# Reshaping a nanobody against the chaperone SycN

A methionine sits in the middle of the helical side of this site, flanked by leucines and a lysine, with a set of strands alongside. The target is the type III secretion chaperone SycN from Comamonas, and the binder is a nanobody. All structures and binding outcomes described here come from computational prediction rather than measurement.

Target sequence: MSMEQALADLGHRIGIAALAPGPNDSLQLRFASGAALGVARQGEQVVVHLSEPVAAHEATVLLLRAMKRAALPEAGAAAIQPGLFSADGQDWLVLALRLAEQGLGARELEQAMQGLQTLLQRLRSD

Starting nanobody: QVQLVESGGGLVQAGGSLRLSCAASGRTSSILAVGWFRQAPGKEREFVAVVAWRSDLTDYAHSVKGRFTISRDNAKNTVYLQMNSLKPEDTAVYYCAVTLRPRPPEPYDYWGQGTQVTVSS

A model of the two together, with the target as the first chain:
């Protein structure tokens, strides 16, 4: 199943019409919180990533926590890959998953999104 | 791309010490953090210790606090794990891993091939 079909099916399941990638084979959603969810095709993989702004003095501590917690992927699940980047004077923590596009469905996308969200919440709560 | 080579494993009696090394080569200027992980037979891989590349911030698994010390030498692109007061339950393959500043489409992290540590009673 293609990324396009998986996104369309996900949109149907969650009530968002016309959920589809843009011209760069990617989709990004911004939330009121300032967090950004992205889905992008890269070769034969689909990358799902969740990023949020972080204070500069917290960035490294949060990265280390993410590396500590993301090292234990569940059996059959893709490993979460943490990172840091800077844009427009703001530091961002990014959590990413890579999924094979072959066989990808709405359920796998939703599980990836939930996994990233759960890890992000745990990093903030200690 | 980054290449990671672990060394320093071996057989040691309980109560003994070992020092593991993780040498990085390739795109090392983008390294953000380096961690040590371990996997015993039949168990899932577990976190051991992590250090930031540009500061002295560290963290440890509860089971190794006070016994293990992670350190780094940026001039040699190498991270060390000093393991003291070793116990049989520390027996595992030890892996290092790095997290890099993102450069899509490349992965954010890389893993070494592992080095065996065996602690006999």
């Amino acid at each position: 199943m293609s990324m396009e079909q998986a996104l369309a099916d996900l949109g149907h399941r969650i009530g968002i019409a016309a959920l589809a990638p843009g011209p760069n084979d990617s989709l990004q959603l911004r939330f009121a919180s300032g967090a950004a969810l992205g889905v992008a095709r890269q070769g034969e993989q689909v990358v799902v990533h969740l990023s949020e702004p972080v204070a500069a003095h917290e960035a490294t501590v949060l990265l280390l926590r993410a590396m500590k917690r993301a090292a234990l992927p569940e059996a059959g699940a893709a490993a979460i890959q943490p990172g840091l980047f800077s844009a427009d004077g703001q530091d961002w923590l990014v959590l990413a998953l890579r999924l094979a596009e072959q066989g990808l469905g709405a359920r796998e996308l939703e599980q990836a999104m939930q996994g990233l969200q759960t890890l992000l919440q745990r990093l903030r709560s200690d | 791309q980054v290449q990671l080579v672990e060394s320093g494993g071996g057989l040691v009696q309980a109560g003994g010490s070992l020092r593991l090394s993780c040498a990085a080569s390739g795109r090392t200027s983008s390294i953000l953090a380096v961690g040590w992980f371990r996997q015993a037979p039949g168990k899932e891989r577990e976190f051991v210790a992590v250090v930031a590349w540009r500061s002295d911030l560290t963290d440890y698994a509860h089971s190794v606090k006070g016994r293990f010390t992670i350190s780094r030498d940026n001039a040699k692109n190498t991270v060390y794990l000093q393991m003291n007061s070793l116990k049989p339950e520390d027996t595992a393959v030890y892996y290092c891993a790095v997290t890099l500043r993102p450069r899509p489409p490349e992965p954010y992290d890389y893993w070494g091939q592992g080095t065996q540590v065996t602690v006999s009673s």

Numbering runs sequentially along each chain rather than following an antibody scheme. In the starting model, CDR1, CDR2 and framework residues cover the target's helical stretch from T60 to A71, while CDR3 reaches across to its strands at Q81, A96 and R98. Every replacement is in the nanobody, and each variant is compared with the parent sequence, the best design up to that point.

## V50→Q

V50, in CDR2, rests against the target's L64. Predicted affinity decreases sharply, and the model finds no reliable way to dock the variant. A longer, polar side chain is probably hard to bury against this leucine, where its amide may lack hydrogen-bond partners.

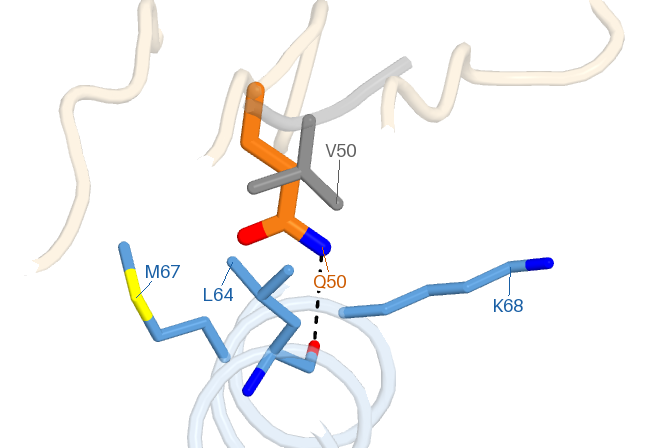
V50→Q near the target's L64, M67 and K68, with the old side chain in gray, the new one in orange and target residues in blue. Throughout, dashed lines are the polar contacts of just the one model drawn; the text follows the consensus of the predictions, so the two can differ.

## A33→F + V98→Y

A33 in CDR1 grazes the target's L63, L64 and M67, and V98 in CDR3 grazes that same methionine. The pair brings a large decrease in predicted affinity and leaves the binding mode uncertain. Aromatic rings may overcrowd the space above the helix, although either replacement could be responsible.

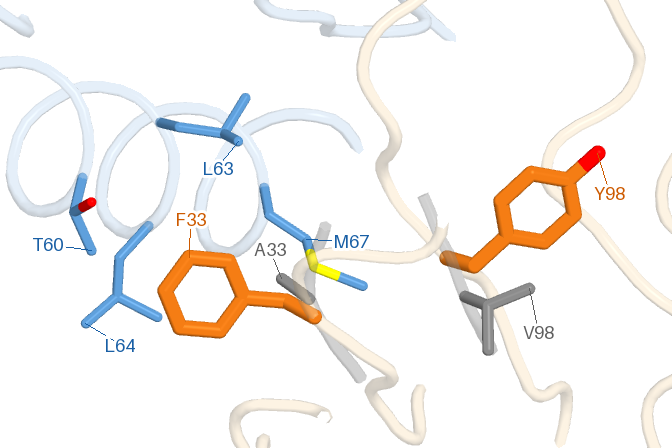
A33→F + V98→Y with the target's T60, L63, L64 and M67.

## T58→L + P105→N

T58 in CDR2 lies at the fringe of the target's L64, while the backbone of P105 in CDR3 hydrogen-bonds to the target's R98. Predicted affinity is essentially unchanged. L58 stays peripheral, and N105 lacks the hydrogen bond and only brushes the target's Q42. New packing of the binder's A52 on target L64 and W111 on target A71 may offset that loss.

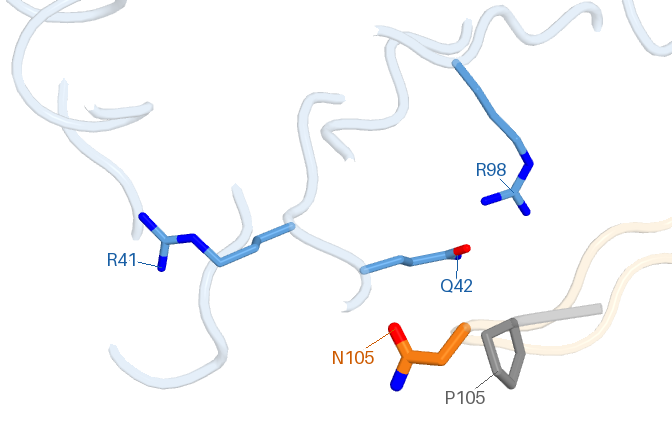
P105→N beside the target's R41, Q42 and R98.

## L32→V + A33→I

In CDR1, L32 lies against the target's L63, G83 and L84, and A33 lightly touches the helix. Together these replacements decrease predicted affinity. V32 keeps both leucines but loses G83, while I33 presses on the target's L63, L64 and M67. The binder's R101 also gains contacts with target L84, S86 and D91. This richer interface does not explain the decrease, and the two replacements cannot be separated here.

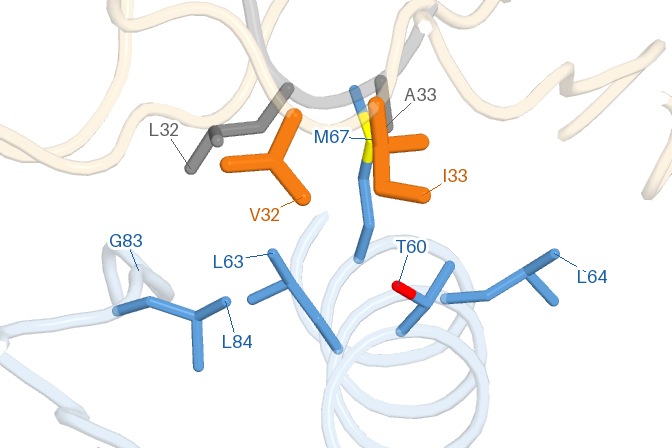
L32→V + A33→I among the target's T60, L63, L64, M67, G83 and L84.

## G35→A

G35 in CDR1 makes only glancing contact with the target's M67. With alanine, predicted affinity holds steady. The added methyl group meets M67, the backbone of binder Y60 bonds to target K68, and binder P105 settles on target Q42. However, the binder's D109 loses its hydrogen bond to target Q81, so gains and losses may cancel.

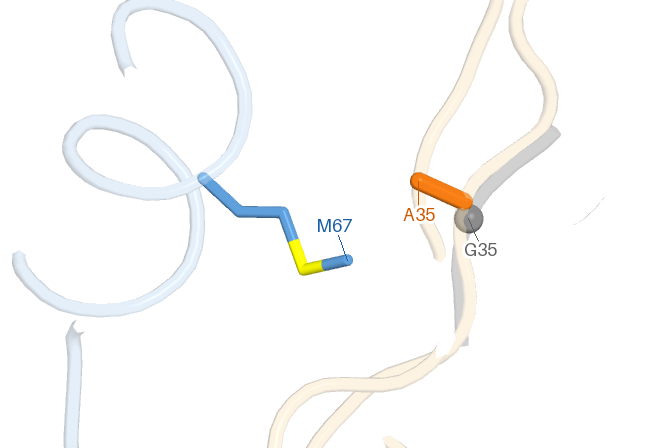
G35→A next to the target's M67.

## P105→K

This replacement again concerns the CDR3 proline whose backbone bonds to the target's R98. Predicted affinity decreases steeply, and no dependable complex emerges. Since asparagine is tolerated alongside T58→L, proline itself seems dispensable. Lysine's length, or its positive charge near the target's arginine, is a likelier problem.

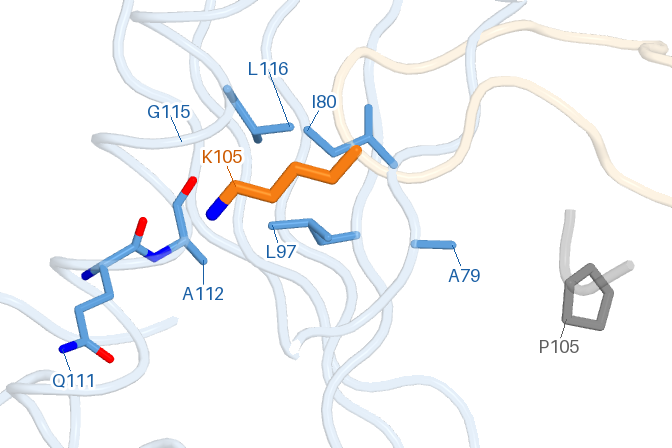
P105→K, with the variant laid onto the earlier design's pose and the target's A79, I80, L97, Q111, A112, G115 and L116 drawn.

## L57→D + T99→M

L57 in CDR2 covers the target's T60 and V61, and T99 in CDR3 sits on the target's M67. The result is a large decrease in predicted affinity, with no trustworthy pose. Aspartate may put a charge on a patch that suits hydrocarbon, or methionine may be too long for the space at position 99. Either could account for the loss.

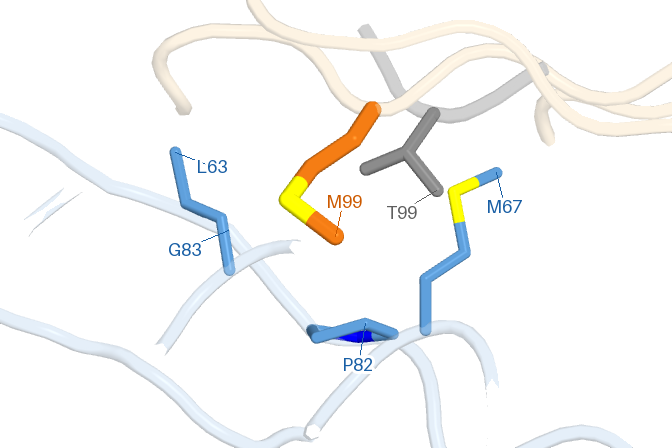
T99→M near the target's L63, M67, P82 and G83.

## A52→W

A52 in CDR2 just reaches the target's T60 and L64. Tryptophan decreases predicted affinity greatly, and the nanobody can no longer be placed with confidence. The light contact of alanine probably marks a narrow gap that cannot hold an indole ring.

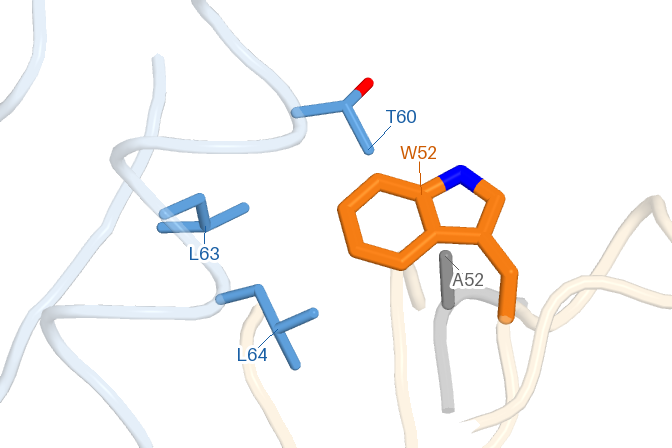
A52→W with the target's T60, L63 and L64.

## D109→F

D109, near the end of CDR3, hydrogen-bonds to the target's Q81. Predicted affinity increases, and this variant becomes the parent sequence. F109 lies against the target's M67, Q81 and P82. Its neighbor Y108 gains a hydrogen bond to the backbone of target Q81 and contact with G83, while binder A52 closes on target L64. Covering the nonpolar surface between helix and strand appears to be worth more than the aspartate's hydrogen bond.

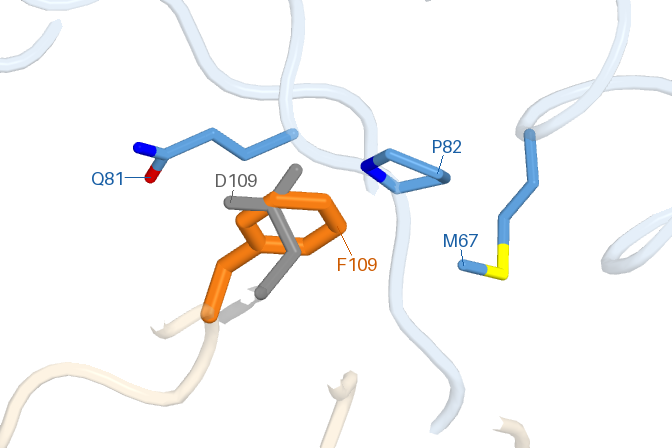
D109→F beside the target's M67, Q81 and P82.

## L32→I

In the new parent sequence, L32 of CDR1 contacts the target's L63 and L84. The replacement makes no appreciable difference to predicted affinity. Isoleucine reaches the same leucines, suggesting that either shape of hydrophobic side chain serves. The parent sequence keeps L32.

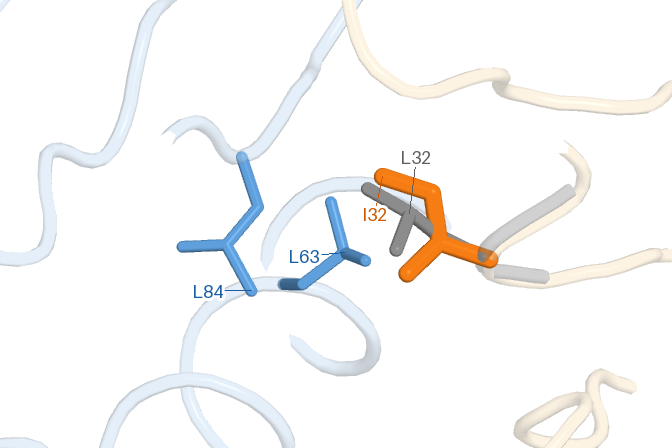
L32→I with the target's L63 and L84.

## P104→T

P104 in CDR3 has no persistent contact with the target. Predicted affinity stays about level. Threonine finds no steady partner either, which probably explains the lack of effect, and it is not retained.

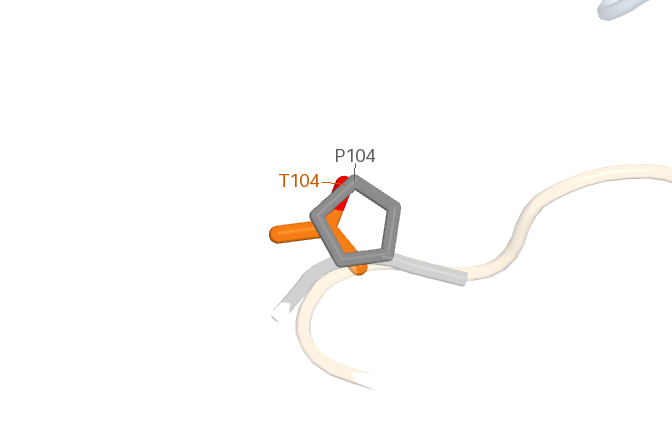
P104→T, with no target residue close enough to be drawn.

## P102→G + P104→T

P102 in CDR3 leans on the target's L84 and F85, while P104 remains out of contact. This time predicted affinity increases, and both replacements join F109 in the parent sequence. G102 forms a backbone-to-backbone hydrogen bond with target L84. T104 now both packs against and hydrogen-bonds to target H49, and binder R101 gains a salt bridge to target D91.

Unlike proline, glycine has a backbone NH and considerable freedom, which may let the loop settle along the strand. P104→T is neutral alone, so the gain seems to need G102, but whether glycine would suffice is untested.

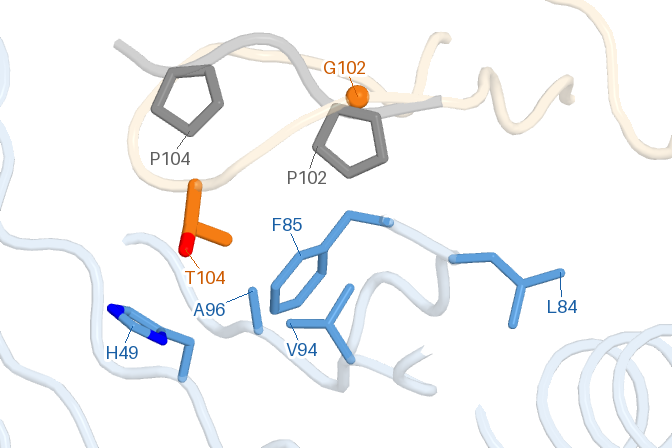
P102→G + P104→T among the target's H49, L84, F85, V94 and A96.

## R103→K + Y108→R

Within CDR3, R103 skims the target's F85, whereas Y108 lies along target Q81, P82 and G83 and bonds to the Q81 backbone. Predicted affinity scarcely moves, so the parent sequence stands. K103 remains marginal, R108 holds no stable contact, and binder T99 loses its bond to the backbone of target P82. The binder's A33, F37 and R45 gain packing on the target's M67, A70 and A71, respectively, which may compensate.

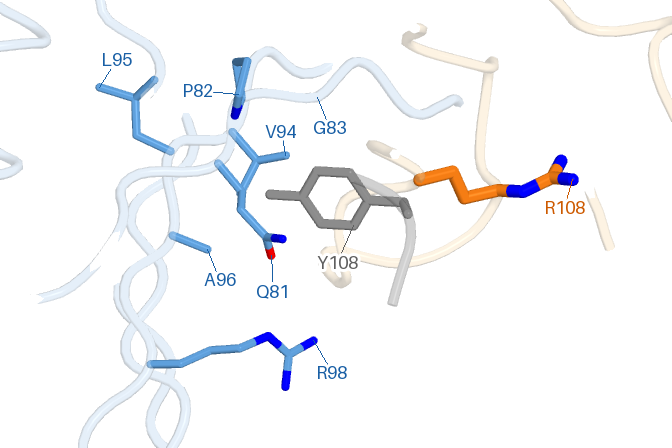
Y108→R near the target's Q81, P82, G83, V94, L95, A96 and R98.

## A33→V

A33 of CDR1, lightly touching the target's L63, L64 and M67, is here replaced alone. A decrease in predicted affinity follows. V33 packs on those residues, binder F37 reaches target M67, and binder L100 makes a backbone bond with target L84, but binder T99 loses target L63. Every variant with a larger residue at position 33 fares worse, which suggests that bulk here disturbs the seating on the helix.

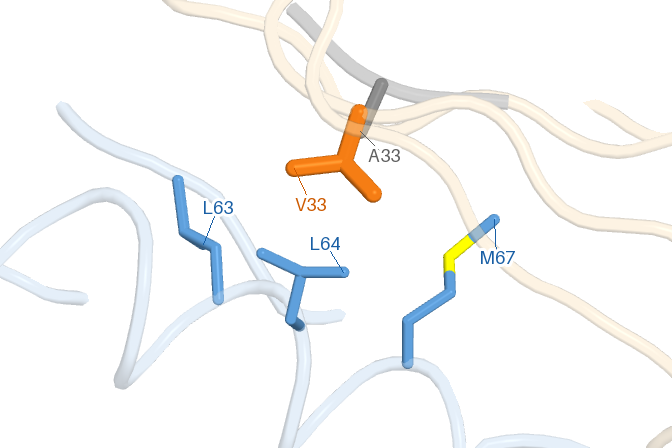
V33 in place of A33, facing the target's L63, L64 and M67.

## P107→L

P107 in CDR3 has slight contact with the target's Q42 and R98. Leucine decreases predicted affinity, even though it packs against the target's Q81, P82, G83, V94 and A96. These contacts do not explain the loss. Proline may help shape the loop, or leucine may compete for surface that binder Y108 covers.

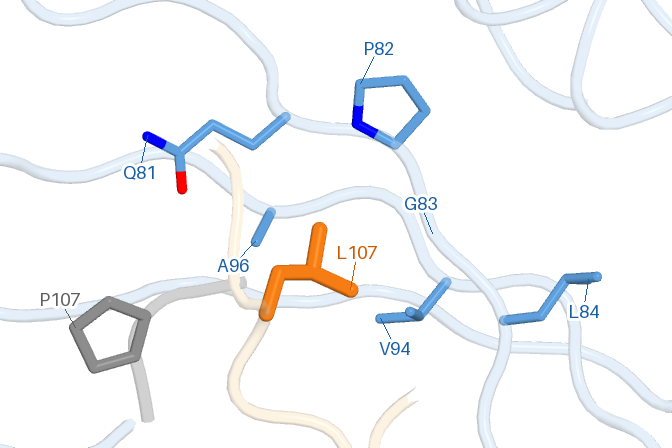
P107→L, with the old binder laid onto the new pose and the target's Q81, P82, G83, L84, V94 and A96 drawn.

## The resulting design

The best design carries P102→G + P104→T + D109→F, all in CDR3. Its predicted affinity is far higher than that of the starting nanobody, and its interface is modelled with confidence.

Final nanobody: QVQLVESGGGLVQAGGSLRLSCAASGRTSSILAVGWFRQAPGKEREFVAVVAWRSDLTDYAHSVKGRFTISRDNAKNTVYLQMNSLKPEDTAVYYCAVTLRGRTPEPYFYWGQGTQVTVSS

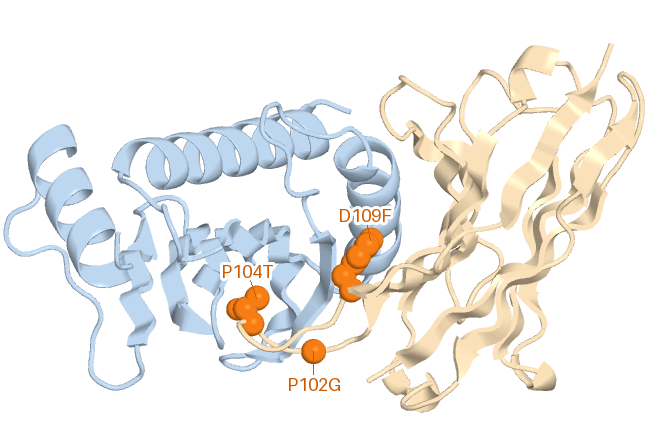
The whole final complex, with the target in pale blue, the binder in pale orange and the side chains that differ from the start as orange spheres.

## What this target wants

On the target's helix around L63, L64 and M67, the predictions favor a close, largely nonpolar fit. The binder supplies leucine or isoleucine at 32, valine at 50, leucine at 57, threonine at 99, and small alanines at 33 and 52. Its F37 covers target A71, while F47 and the salt-bridging D59 flank target K68.

On the strands, the predictions favor phenylalanine at binder position 109, against target Q81 and P82, and glycine at 102 together with threonine at 104, engaging target L84 and H49. Binder R101 pairs with target D91, and the backbone at binder positions 105 and 106 holds target R98. Y108 packs well but appears replaceable.

The predictions argue against bulk at binder positions 33 and 52, glutamine at 50, lysine at 105, leucine at 107, and the combination L57→D + T99→M. Extra contacts alone are a poor guide, since several variants add them while predicted affinity stays flat or decreases.